# Substitutions in a minibinder against a bacterial methylated-DNA--protein-cysteine methyltransferase

Target sequence: MIIQTLLPSPIDDIIIQGSEKGVSYVGFYPPKNYSITALSEVTNDAILCAAAQLNEYFAKQRTTFTVPLDTQGTVFQQSVWQALLNVPYGELKTYGDIAKVLNNPKAVRAVGAANGKNPISIIVPCHRIIGANAKLTGYAGGLARKQWLLQHETG

Starting binder: HLSPAQRREIAALRQELRDLGPLKKEVMEDIRRDFAEVRAALRAAGNRDPELKAQMRALRKELRDLIEYVEEMRREILEAIAAAQ

Predicted complex (target, then binder):
Amino acid sequence: MIIQTLLPSPIDDIIIQGSEKGVSYVGFYPPKNYSITALSEVTNDAILCAAAQLNEYFAKQRTTFTVPLDTQGTVFQQSVWQALLNVPYGELKTYGDIAKVLNNPKAVRAVGAANGKNPISIIVPCHRIIGANAKLTGYAGGLARKQWLLQHETG
Amino acid sequence: HLSPAQRREIAALRQELRDLGPLKKEVMEDIRRDFAEVRAALRAAGNRDPELKAQMRALRKELRDLIEYVEEMRREILEAIAAAQ
């Protein structure tokens, strides 16, 4: 059963979705057909963990996450998102860097597409990936939020 | 006569193979859209802007790389399916 809740944040309300298997969505665009459960009424451990850790992240008290995740995507998408998890807080990588880590150096543009489809904003740090010309492109939560997150981690 | 584990492996590989087409289509359309924009900007600059020419070359490389990547993955997946049978 999928549960959906809202978490206030400096970059707008965050939608957190999850099930008994883990968190499946963290983002800013609520899906149709799901009702919002107030966070105070959520009993799902993974969602509560995500909410607590995101609050700590915004308070600059946390730089890494341990939230159980249950992402949906192609094998390629999952491999990209898994590689993103290894990009440290406050660091930047290029889409080409990620393609090389995956031993798929010709898949740079495809990596960018998968990065933009990341279902778990912030926790899977797609905001830490930039184009070779330092452009802020390919972020699921929008460029303004990407810029904010990068300033948050570096400033 | 395939085991349940072999059947699951082959099914997963076949799904990966099916995913290559949509991936290629999506990424090619993205590259082509960028190509059209840069080409229009280059024409507006009189076909002489070195930065825009470099962007055109980079986009052609990105398209070539995508095609090669998809072909390479298709070959590897088909070989893995054959090996699992």

All structures and binding effects described here were predicted by computer, not measured in a laboratory.

## E68V

Glu68, on the binder's second helix, formed a salt bridge with Lys106 in a target loop. With E68V, predicted binding went down. Valine still rested against Lys106 but could not pair with its charge, which probably explained the loss. A new backbone hydrogen bond from the binder's Asp30 to the target's Arg109 did not make up for it, and the starting design remained the current lead.

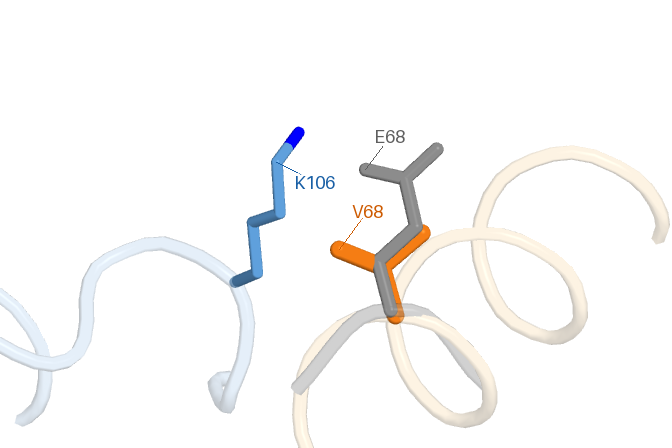
E68V beside the target's Lys106, with the old side chain in gray, the new one in orange and the target in blue. Only one of the repeated predictions is pictured each time, with dashes for its possible hydrogen bonds; a bond that most other predictions lack is treated as absent in the text.

## E62D + M73Q

On the second helix, Glu62 lay against the target's Arg109 and formed a salt bridge with it, while Met73 only grazed the target's Asn104. Carrying both substitutions, the binder was predicted to attach more firmly, and this variant became the current lead.

The shorter Asp62 kept both interactions with Arg109, and Gln73 made a hydrogen bond to Asn104. An amide is a natural partner for another amide, so that bond may have helped, but the two substitutions arrived together and neither could be credited alone.

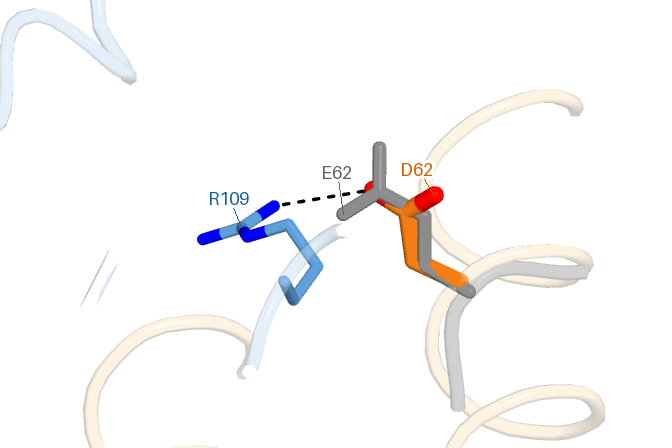
E62D next to the target's Arg109.

## D62R + L66V

The binder's Asp62 was paired with the target's Arg109, and Leu66, a helical turn along, brushed the target's Lys106. Predicted affinity after D62R + L66V was sharply reduced, and the pair was dropped.

The variant could not be placed reliably on the target, so its contacts were unknown. An arginine facing Arg109 could repel it, and valine is less suited to a helix than leucine. Either or both may have been responsible.

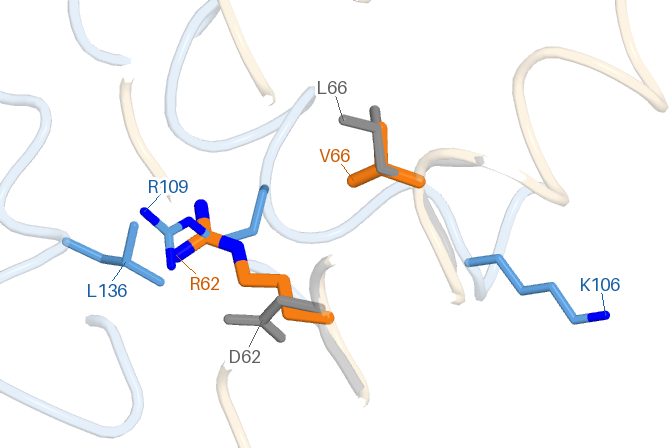
D62R + L66V laid onto the earlier design's pose, with the target's Lys106, Arg109 and Leu136.

## D34Y

Asp34, on the binder's first helix, formed a salt bridge with the target's Arg109 and touched its Lys135. Binding-wise, the D34Y variant was predicted to be badly impaired, and it was set aside.

No dependable bound arrangement emerged. Tyrosine removed a negative charge between positively charged target residues and added a bulky ring, so lost attraction and crowding were both plausible causes.

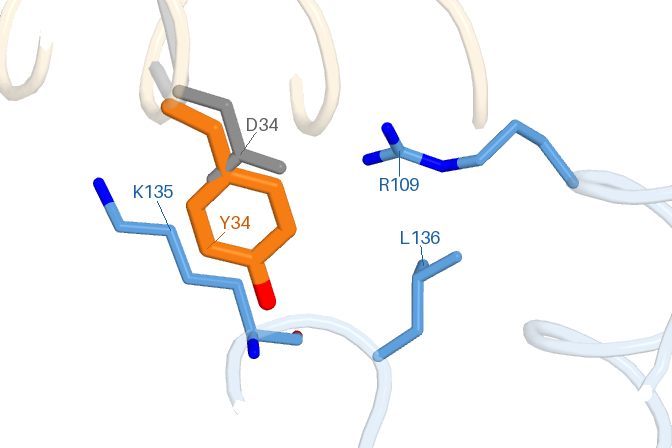
D34Y overlaid on the earlier design's pose, near the target's Arg109, Lys135 and Leu136.

## D34W + L66D

This variant again replaced Asp34, the partner of the target's Arg109 and Lys135, along with Leu66 at the fringe of the target's Lys106. The pair yielded a binder expected to grip far less firmly than the current lead, and it was not kept.

Its position on the target was also uncertain. Tryptophan may have caused the same trouble as tyrosine at position 34, though swapping a hydrophobic leucine for aspartate could have done harm of its own.

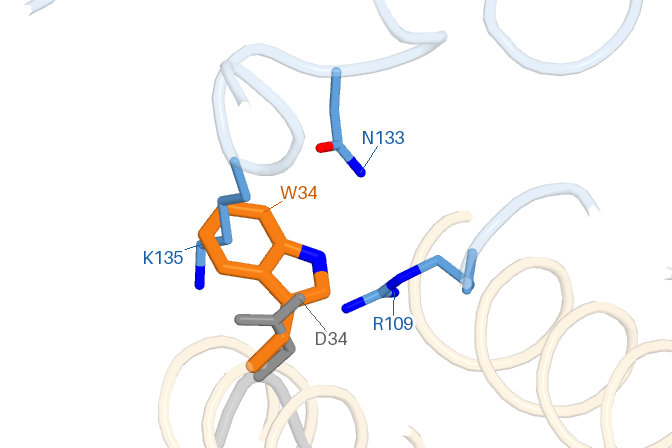
D34W superimposed on the earlier design's pose, with the target's Arg109, Asn133 and Lys135.

## Y69F

Tyr69, on the binder's second helix, nestled among the target's Phe76, Asn104, Lys106 and Ala107. With Y69F, computed binding went up, and the variant took over as the current lead.

Phenylalanine kept those neighbors and also reached the target's Ala110. Without the hydroxyl, the ring probably settled more comfortably against the nonpolar side chains of this patch. The gain came even though the binder's Glu37 lost a salt bridge to the target's Lys135.

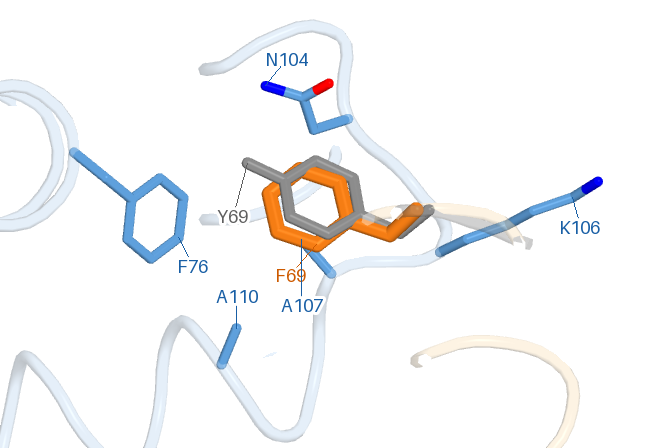
Y69F among the target's Phe76, Asn104, Lys106, Ala107 and Ala110.

## F69R

The binder's Phe69 now touched the target's Phe76, Asn104, Lys106, Ala107 and Ala110. Carrying F69R, the binder was predicted to attach much less firmly, so phenylalanine stayed.

The modelling gave no trustworthy placement for this variant. Arginine likely suited the site poorly because it replaced a hydrophobic ring with a flexible, charged side chain, close to the like charge of Lys106.

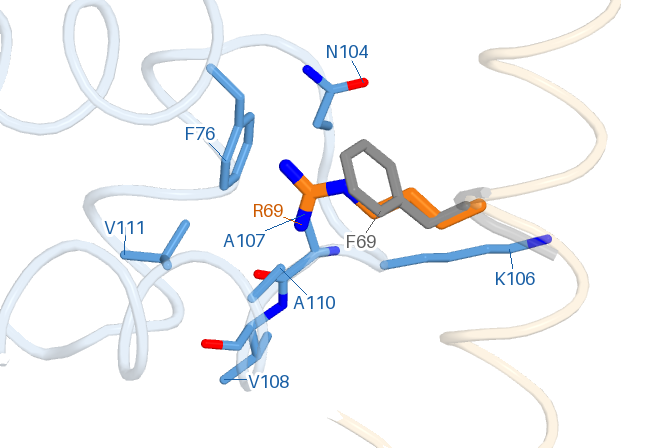
F69R laid onto the earlier design's pose, with target residues including Phe76, Lys106, Ala107 and Ala110.

## E16R

Glu16, on the binder's first helix, leaned against the target's Val75. Predicted affinity after E16R was improved, making this variant the current lead.

Arginine touched the same valine and found no new partner. Both side chains have a hydrocarbon stretch that can lie along a nonpolar residue, and the contacts did not explain why arginine did better.

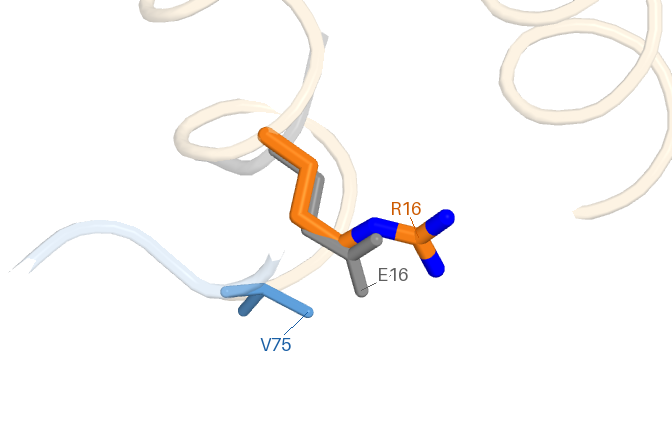
E16R against the target's Val75.

## I31L

Ile31, on the binder's first helix, rested against the target's Arg109. Binding-wise, the I31L variant was essentially unchanged in the prediction, and isoleucine was retained. Leucine made the same contact, suggesting that either branching pattern could supply a hydrophobic surface for the arginine to lie on.

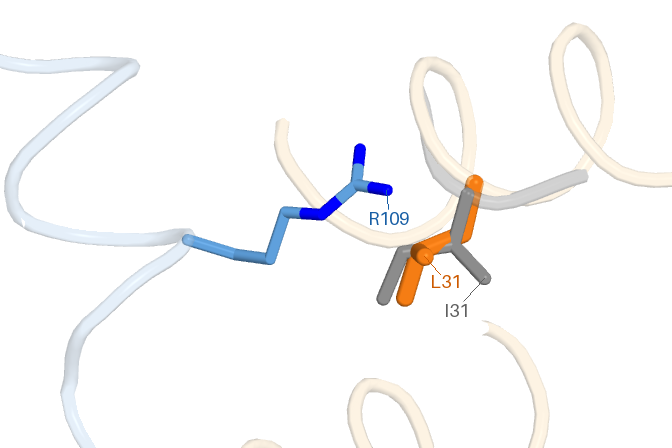
I31L alongside the target's Arg109.

## D30W

The binder's Asp30 had formed a salt bridge with the target's Arg109 in the starting design, but in the current lead it only skimmed Arg109, Leu136 and Thr137. D30W yielded a binder predicted to grip about as firmly, and it was not adopted.

The large ring settled against the target's Arg109 and Gly112, while the binder's Val27 lost contact with the target's Ala110. Packing gained in one place may have been offset in the other.

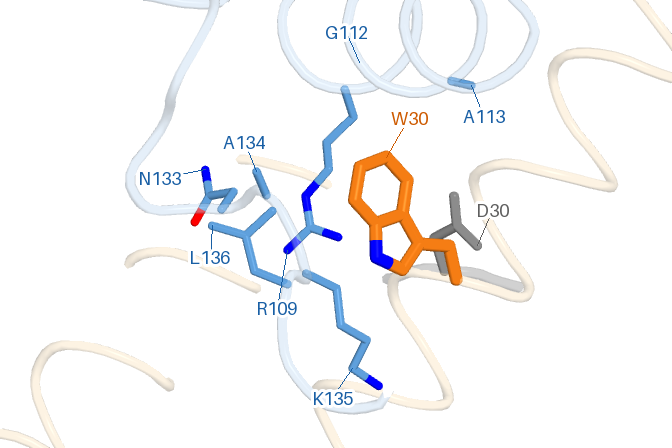
D30W with nearby target residues, including Arg109, Gly112, Ala113 and Leu136.

## L59I

Leu59, on the binder's second helix, made only glancing contact with the target's Arg109. With L59I, modelled binding stayed about where it was, and so did the current lead. Isoleucine was just as peripheral, so this conservative swap probably changed little that the target could sense.

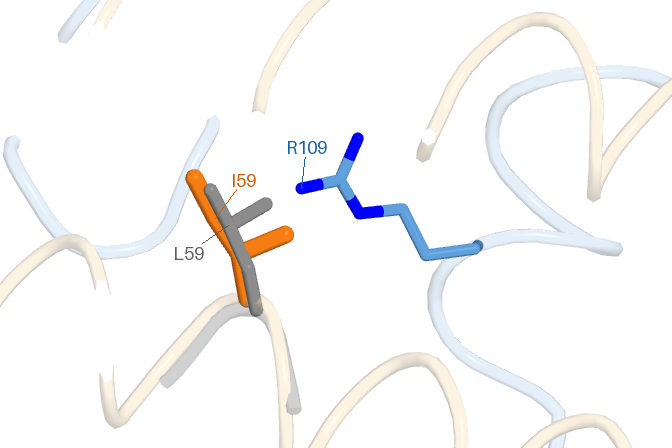
L59I near the target's Arg109.

## L66M

The binder's Leu66, which lightly touched the target's Lys106, was now changed on its own. Carrying L66M, the binder was expected to attach with roughly equal firmness, and leucine was kept.

The flexible methionine reached the target's Ala110, but the binder's Val27 lost its contact with that same residue. One hydrophobic side chain seemed simply to have taken over from another.

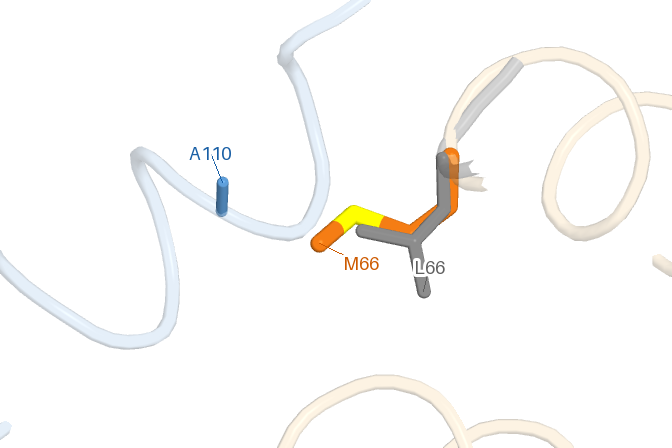
L66M beside the target's Ala110.

## R33W

Arg33, on the binder's first helix, had no consistent partner on the target. Predicted affinity after R33W was about the same, and the substitution was left behind. Tryptophan found no lasting partner either, which was probably why such a large change in chemistry mattered so little.

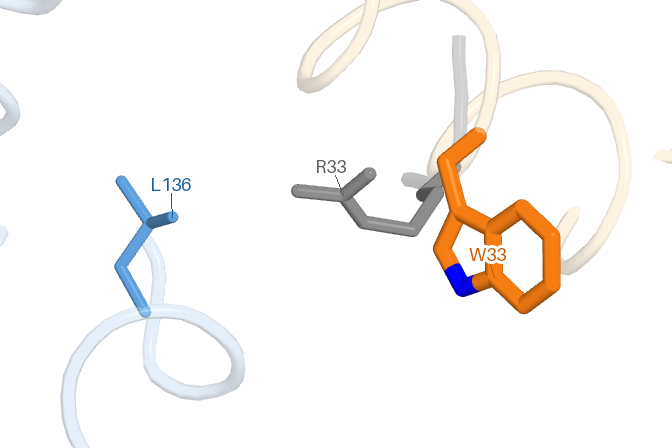
R33W with the target's Leu136.

## E72N

Glu72, on the binder's second helix, formed a salt bridge with the target's Lys106. Binding-wise, the E72N variant was computed to be on a par with the current lead, which stayed in place.

Asparagine made no stable contact with the target, but the binder's Asp65 gained a salt bridge to Lys106. That neighboring acid may have covered for the missing glutamate.

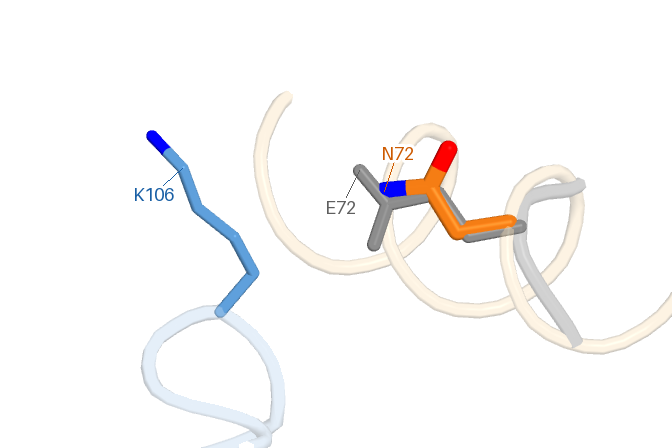
E72N near the target's Lys106.

## D62A

The binder's Asp62 still lay against the target's Arg109 and paired with its charge. D62A yielded a binder predicted to grip about as firmly as the current lead, and it was not carried forward.

Alanine scarcely reached Arg109, so this salt bridge appeared dispensable, perhaps because the binder's Asp34 offered another acidic partner. The large drop with D62R + L66V therefore probably reflected the added arginine, the valine or both, more than the missing aspartate.

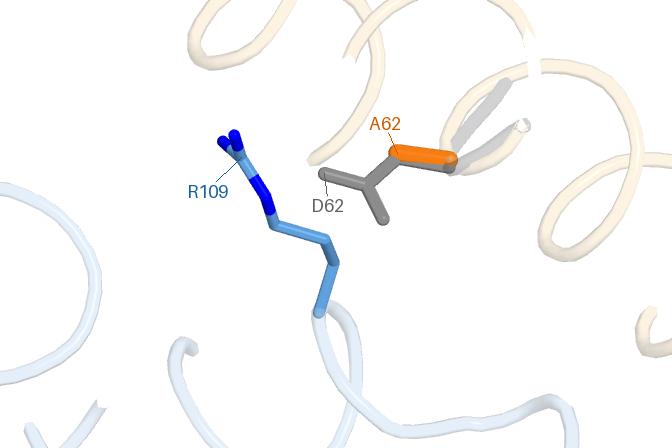
D62A next to the target's Arg109.

## F69W

The binder's Phe69 sat in the patch formed by the target's Phe76, Asn104, Lys106, Ala107 and Ala110. With F69W, predicted binding held roughly level, and phenylalanine remained.

Tryptophan kept all those contacts and added a hydrogen bond to Asn104, while the binder's Glu68 no longer lay snugly against Lys106. The site evidently had room for a larger ring, but the gain and the loss may have cancelled.

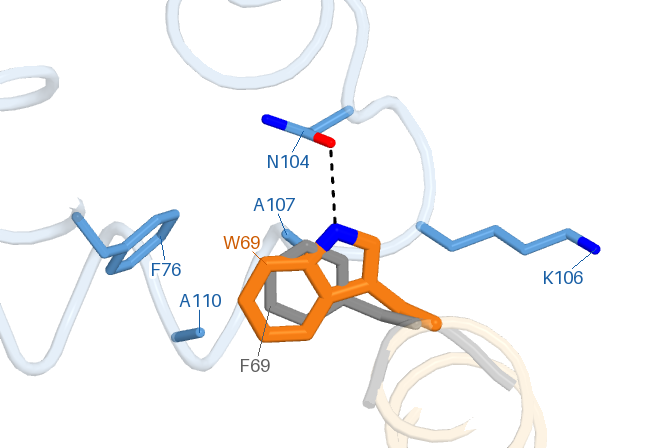
F69W among the target's Phe76, Asn104, Lys106, Ala107 and Ala110.

## The final design and what the target wants

The best design overall carried E16R + E62D + Y69F + M73Q. It was predicted to bind far better than the starting design, with a confidently modelled interface.

Final binder: HLSPAQRREIAALRQRLRDLGPLKKEVMEDIRRDFAEVRAALRAAGNRDPELKAQMRALRKDLRDLIEFVEEQRREILEAIAAAQ

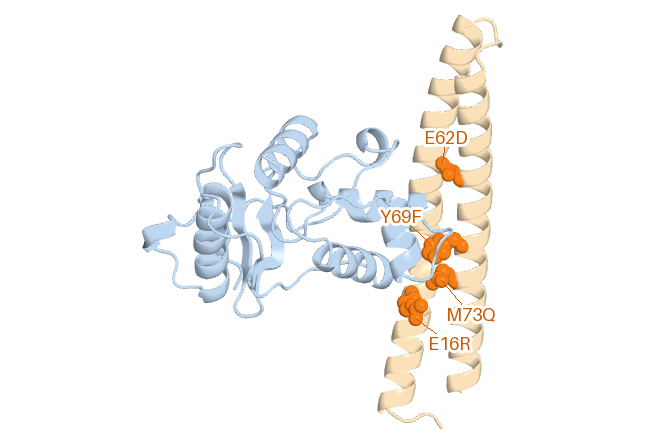
The whole final complex, with the target in pale blue, the binder in pale orange and the side chains that differ from the start as orange spheres.

The predictions favor an aromatic ring at binder position 69, against the target's Phe76, Ala107 and Ala110. Phenylalanine did better than tyrosine, and tryptophan matched phenylalanine. The binder's Leu23 and Val27, which were never varied, added hydrophobic contact in the same region, and either isoleucine or leucine served at position 31 against the target's Arg109.

Around that patch, the predictions favor acids facing the target's positive charges, especially Asp34 toward Arg109 and Glu68 toward Lys106. The acids at binder positions 62 and 72 could each be removed with little effect, while the salt bridge from the binder's Glu26 to the target's Lys117 went untested. Arginine was preferred to glutamate at position 16, beside the target's Val75, and Gln73 offered a hydrogen bond to the target's Asn104, though its own contribution was never isolated.

The predictions argue against arginine at binder position 69, a bulky aromatic at 34 and valine at 68. Arginine at 62 and valine or aspartate at 66 are also suspect, but were seen only in paired substitutions. Tryptophan at 30 or 33, isoleucine at 59 and methionine at 66 were tolerated without improving predicted binding, so an extra contact was not always a gain.